The target is an SRPBCC domain-containing protein from Saccharomycetales.

Target sequence: MSNYSINTSIIINASPEKVREVFLDFSTYKEWSAFIQSIEPVKDNSINPGDNLNVGLSFEQEGTSITKLQPVILTNSATEFSWKGVLLSSYIFEGSHKFEFNPVQGDSNKTELVHSEQFAGALKYPLLYFIKDKTEKNFQRFNEAIKSRAETS

Starting minibinder sequence: NSLSSEENAERIRELIEELIELIEELAELIKDDEDYEDAYEYMQIFIDVLRIFALLNEKGALSPELQEELIEFLEFLRDIIEEFREKYEAENQ

All structures and all changes in binding described here are computational predictions, and none has been checked by experiment.

## Position 80

What happens when I is swapped to F at position 80, in the binder's third helix?

Predicted binding is reduced, so the starting design remains the template, the best design so far. I80 rests against target I131, and the ring also reaches target F59 and K134. Although new contacts form elsewhere, binder L70 and F73 lose target L88, and binder D38 loses target Y129. The extra bulk may shift the whole interface.

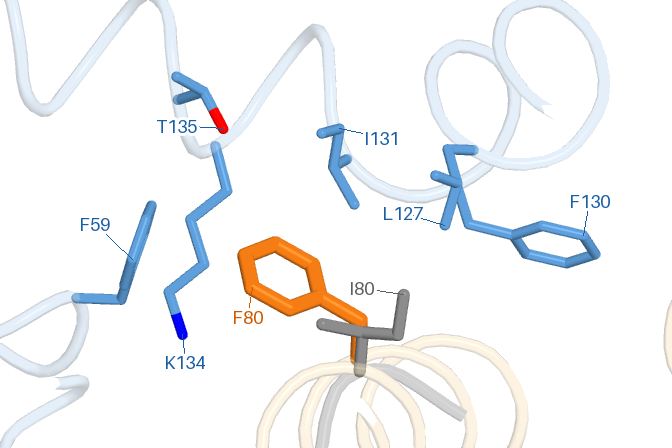
I to F at position 80, with the old side chain gray, the new one orange, and target residues including F59, I131 and K134 blue. Dashes in these pictures mark polar contacts in a single prediction; only those that persist from model to model count as bonds in the text.

## Position 83

How does E to D at position 83, in the same helix, fare?

Predicted binding is improved, and this variant becomes the template. Both acids form a salt bridge with target K134 and lie near the like charge of target E60. The shorter side chain may balance attraction and repulsion better, but the unchanged partners leave the cause open.

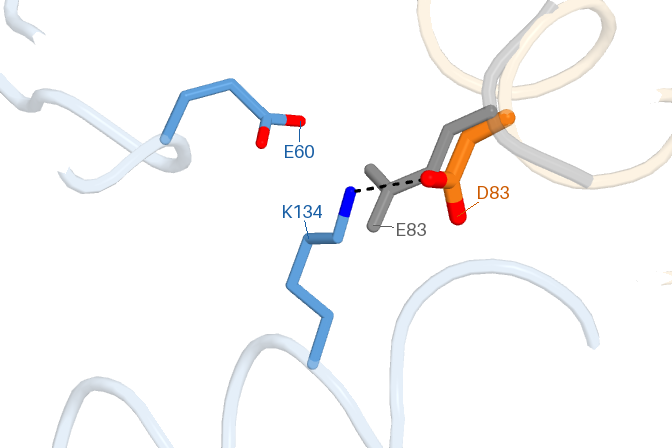
E to D at position 83, beside target E60 and K134.

## Positions 53 and 84

What comes of pairing F to Y at position 53 with F to L at position 84?

The variant underperforms by a wide margin in silico. Position 53, in the second helix, still meets target L88, and position 84, in the third, still meets target F130. That target ring loses binder M43 and gains binder Y42. A hydroxyl beside a leucine or a smaller cover for the ring could each be costly, and the two cannot be separated here.

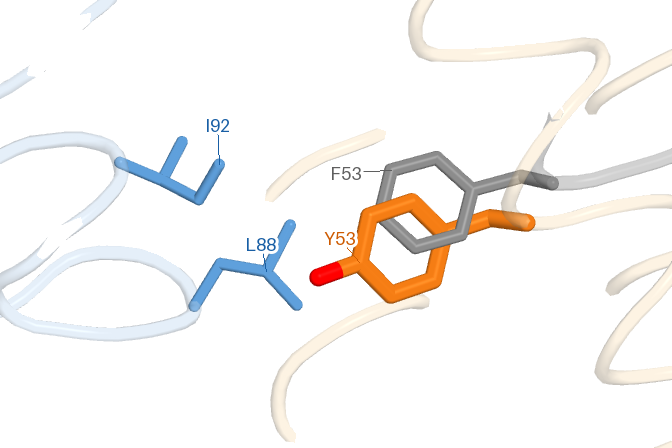
F to Y at position 53, with target L88 and I92.

## Positions 69 and 70

What about E to L at position 69 together with L to V at position 70?

Predicted binding is stronger, and both swaps join D83 in the template. These third-helix positions only graze target L88, before and after, so the contacts do not explain the gain. Neither swap can be credited alone.

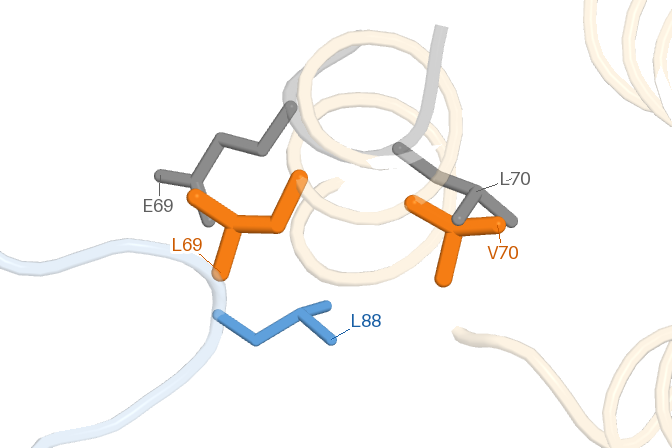
E to L at position 69 and L to V at position 70, near target L88.

## Positions 41 and 72

How does the binder respond to E to G at position 41 plus E to Q at position 72?

The pair is predicted to be strongly deleterious. Position 41 has no lasting contact with the target in either form, while position 72 trades a faint touch on target L87 for one on target K68. Glycine tends to destabilize helices, so it may loosen the binder's second helix, which carries much of the interface.

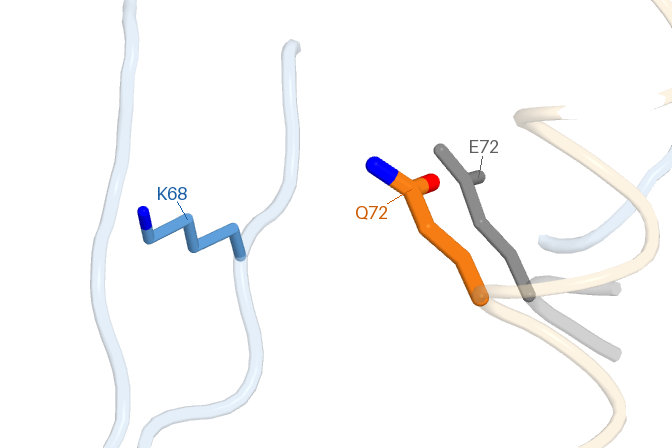
E to Q at position 72, with target K68.

## Positions 69 and 91

What is the effect of L to K at position 69 with E to A at position 91?

Predicted binding is essentially unchanged, and the template stays. K69 skims target L88 as the leucine does, and position 91, near the binder's end, makes no stable contact. Binder K87 comes near the like charge of target K134. Position 69 does not appear to require a hydrophobic residue.

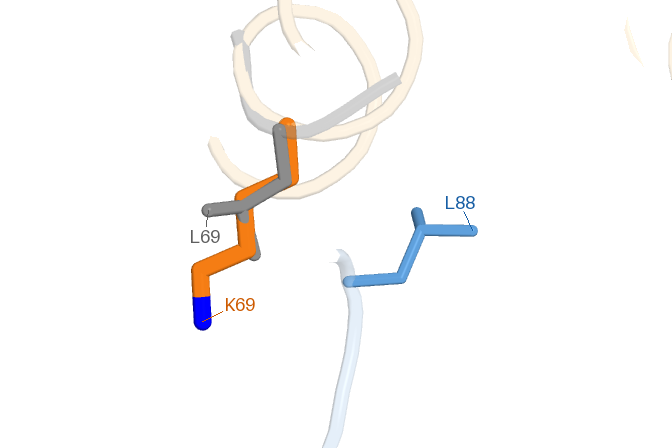
L to K at position 69, near target L88.

## Position 73

What does F to M at position 73 do?

Predicted binding is weaker. From the third helix, F73 lies against three target loop leucines, L87, L88 and L123. Methionine keeps L87 and L88 but loses L123, which suggests that a broad ring spans this hydrophobic patch better than a slender, flexible chain.

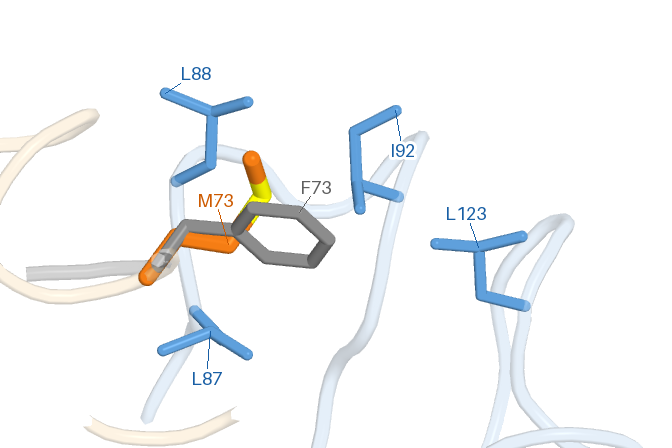
F to M at position 73, among target L87, L88, I92 and L123.

## Position 42

How does Y to L at position 42, in the second helix, compare with the template?

Predicted binding is greatly reduced. Leucine touches the same target residues as tyrosine (Y125, P126, Y129 and F130), but binder I80 and I81 lose contact with target F130. A large, flat ring probably fits this surface of proline and aromatics more closely than a branched chain can.

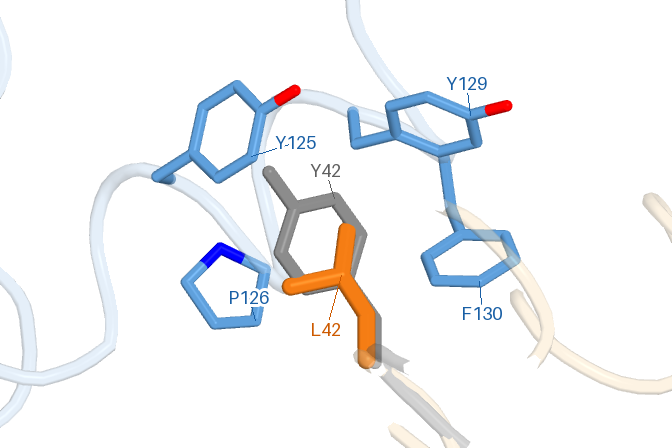
Y to L at position 42, with target Y125, P126, Y129 and F130.

## Position 38

What follows from D to I at position 38, a turn earlier in that helix?

The swap is predicted to be neutral and is not kept. Either side chain leans on target Y129, and binder V49 picks up target L123 in the variant. Extra hydrophobic character seems to offer little at this spot.

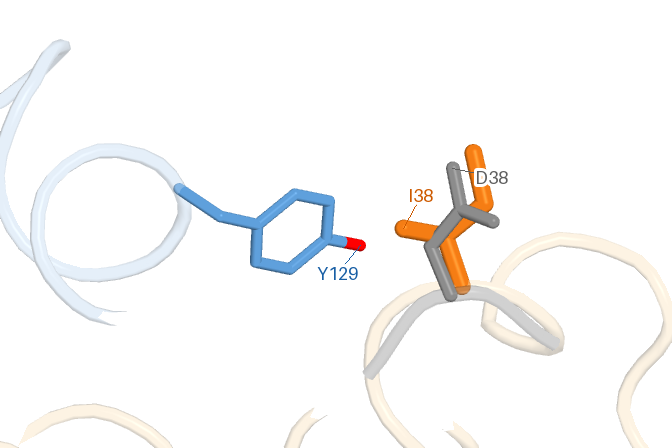
D to I at position 38, beside target Y129.

## Positions 38 and 76

What if D to E at position 38 is combined with F to E at position 76?

Predicted binding is much weaker. Position 38 stays against target Y129. In the third helix, F76 contacts target L87, L127 and I131, whereas E76 only brushes target T67, and binder I81 also loses target F130. Replacing a ring with a charge in this nonpolar patch is the likelier cause, though that swap is not tested alone.

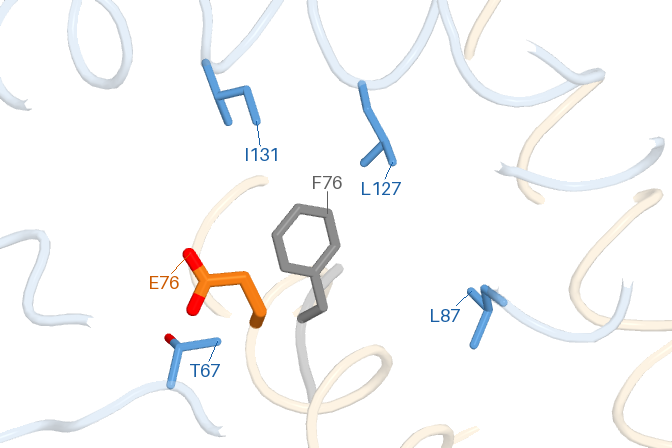
F to E at position 76, with target T67, L87, L127 and I131.

## Position 72

What does E to Q at position 72 do by itself?

Predicted binding is about the same, so the template keeps E72. The glutamine exchanges a glancing contact with target L87 for a hydrogen bond to the backbone of target K68, without evident benefit. This points to glycine at position 41, alone or in combination, as the source of the earlier pair's large loss.

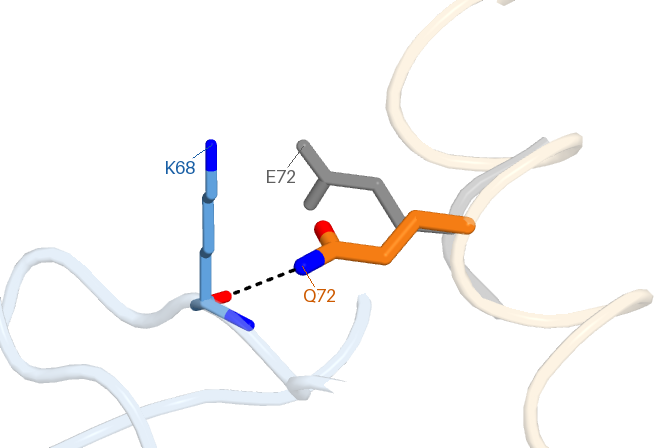
E to Q at position 72, next to target K68.

## Positions 38 and 72

How do D to I at position 38 and E to Q at position 72 behave together?

The combination is predicted to be neutral, like each swap alone, and is set aside. I38 retains target Y129, position 72 moves from the fringe of target L87 to that of target K68, and binder I81 slips off target F130.

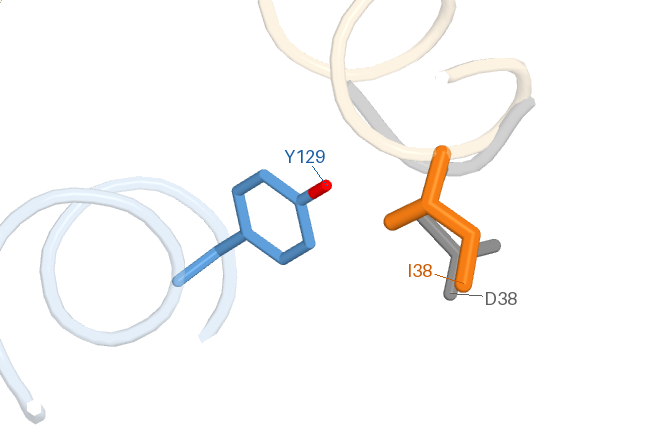
D to I at position 38, with target Y129.

## Positions 72 and 91

And E to Q at position 72 alongside E to A at position 91?

The variant roughly matches the template in silico and does not replace it. Position 72 remains at the edge of target L87, and position 91 still has no regular partner on the target. Neither negative charge seems important.

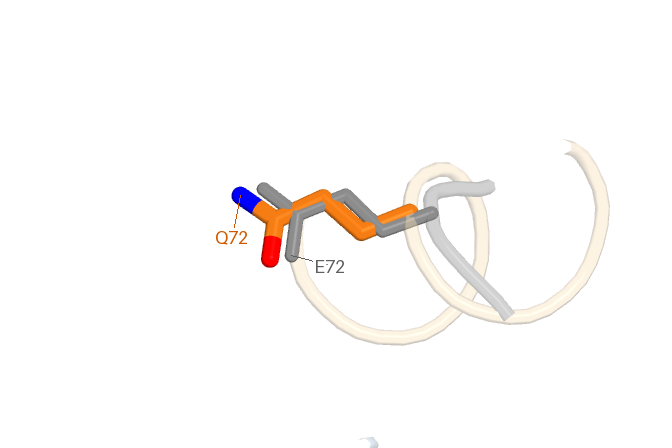
E to Q at position 72, with no target residue near enough to draw.

## Position 80 again

What is the result of I to V at position 80?

Predicted binding is sharply reduced. In the template, I80 sits against target F130 and I131, but the variant cannot be placed reliably on the target, so its contacts are unknown. Since the larger phenylalanine also underperforms, this site may need a close match to isoleucine's size and shape.

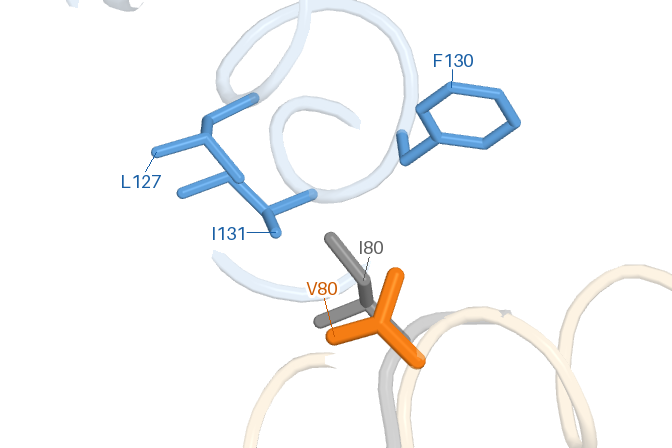
I to V at position 80, laid onto the template's pose, with target L127, F130 and I131.

## Position 35

How does D to I at position 35, in a binder loop, turn out?

This swap is predicted to be highly deleterious. D35 has only marginal contact with target Y129, and the variant yields no trustworthy bound arrangement, so contacts offer no explanation. Aspartate often supports turns and helix starts, a role that isoleucine may fill poorly.

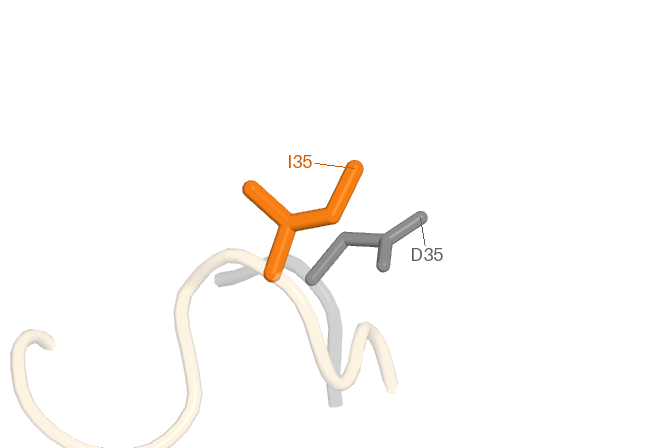
D to I at position 35, laid onto the template's pose, with no target residue near enough to draw.

## Position 42 again

What happens with Y to F at position 42?

Predicted binding is practically unchanged, and Y42 stays in the template. Phenylalanine preserves the contacts with target Y125, P126, Y129 and F130. Set beside the leucine variant, this suggests that the six-membered ring matters and the hydroxyl is dispensable.

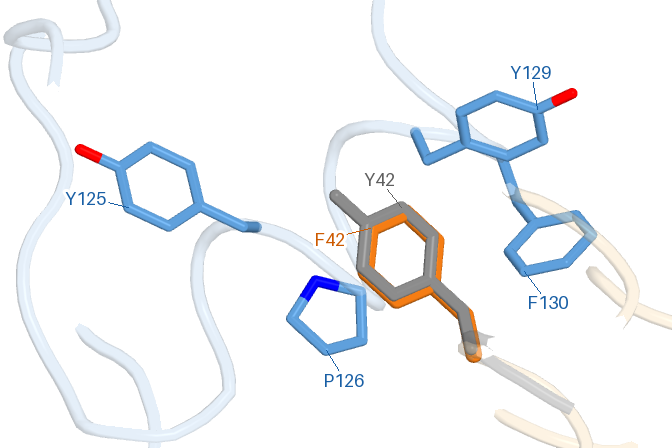
Y to F at position 42, among target Y125, P126, Y129 and F130.

## Positions 42 and 83

Where does Y to H at position 42, with D to W at position 83, lead?

The variant underperforms heavily in silico. H42 keeps the tyrosine's target neighbors but is smaller and more polar. W83 still touches target K134 but gives up the salt bridge, along with the repulsion from target E60. Either swap could be responsible, and new contacts, including a salt bridge from binder K87 to target D133, do not compensate.

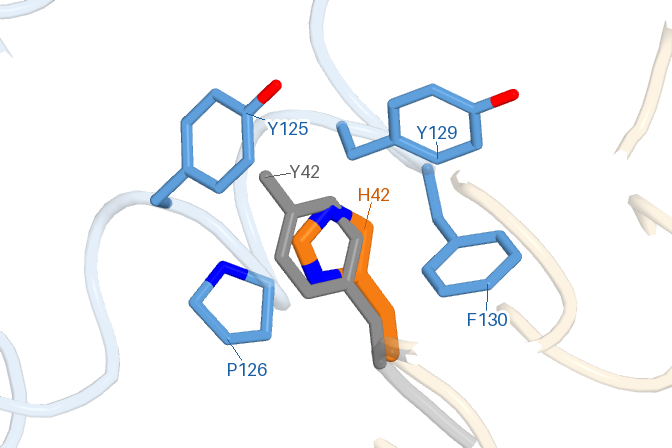
Y to H at position 42, with target Y125, P126, Y129 and F130.

## Positions 35 and 87

What do D to N at position 35 and K to R at position 87 bring?

Together they are predicted to be neutral, and neither is kept. N35 loses the aspartate's faint contact with target Y129. In the third helix, K87 just reaches target K134, whereas R87 forms a hydrogen bond to the backbone of target F130. Tolerance of asparagine fits the idea that position 35 prefers a small, polar residue suited to a turn.

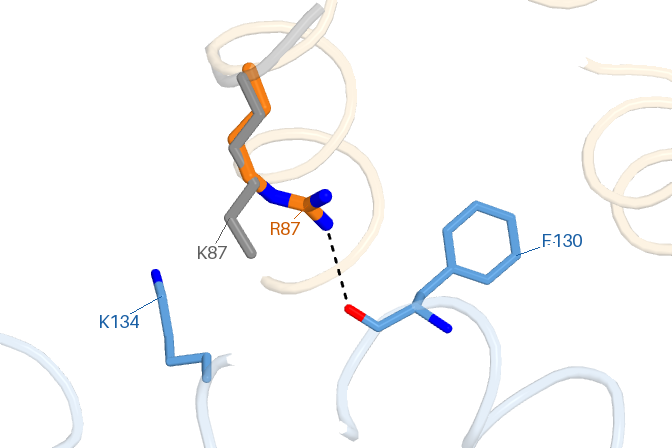
K to R at position 87, near target F130 and K134.

## What the target favors

The best design overall outperforms the start in silico and has a confidently modelled interface. It carries E to L at position 69, L to V at position 70 and E to D at position 83.

Final sequence: NSLSSEENAERIRELIEELIELIEELAELIKDDEDYEDAYEYMQIFIDVLRIFALLNEKGALSPELQELVIEFLEFLRDIIEDFREKYEAENQ

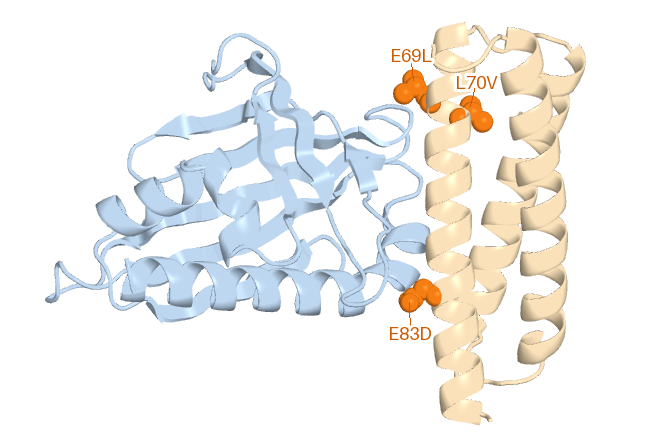
The final complex, with the target pale blue, the binder pale orange and the side chains that differ from the start as orange spheres.

What, then, does this target want from a binder?

The predictions favor a hydrophobic face, rich in aromatic rings, spread across two helices. Binder Y42, F46, F76, I80 and F84 cover the target's helical stretch from Y125 to I131, supported by binder A39, M43, I45 and I81. Binder F53, F73 and F76 between them meet target L87, L88 and L123.

Among the residues tried, the predicted preferences are tyrosine or phenylalanine at binder position 42, phenylalanine at 73 and probably 76, isoleucine at 80, and aspartate at 83, opposite target K134. Keeping binder F53 and F84 is favored, as is adopting L69 and V70, although each pair is judged only jointly. Binder positions 38, 69, 72 and 91 appear to allow some variety.

The predictions argue against shrinking the central hydrophobic side chains, making them polar or enlarging position 80. They also disfavor isoleucine at loop position 35 and, probably, glycine in the second helix. Added hydrogen bonds at the rim bring no predicted gain in these variants, so the close fit of the hydrophobic center appears to come first.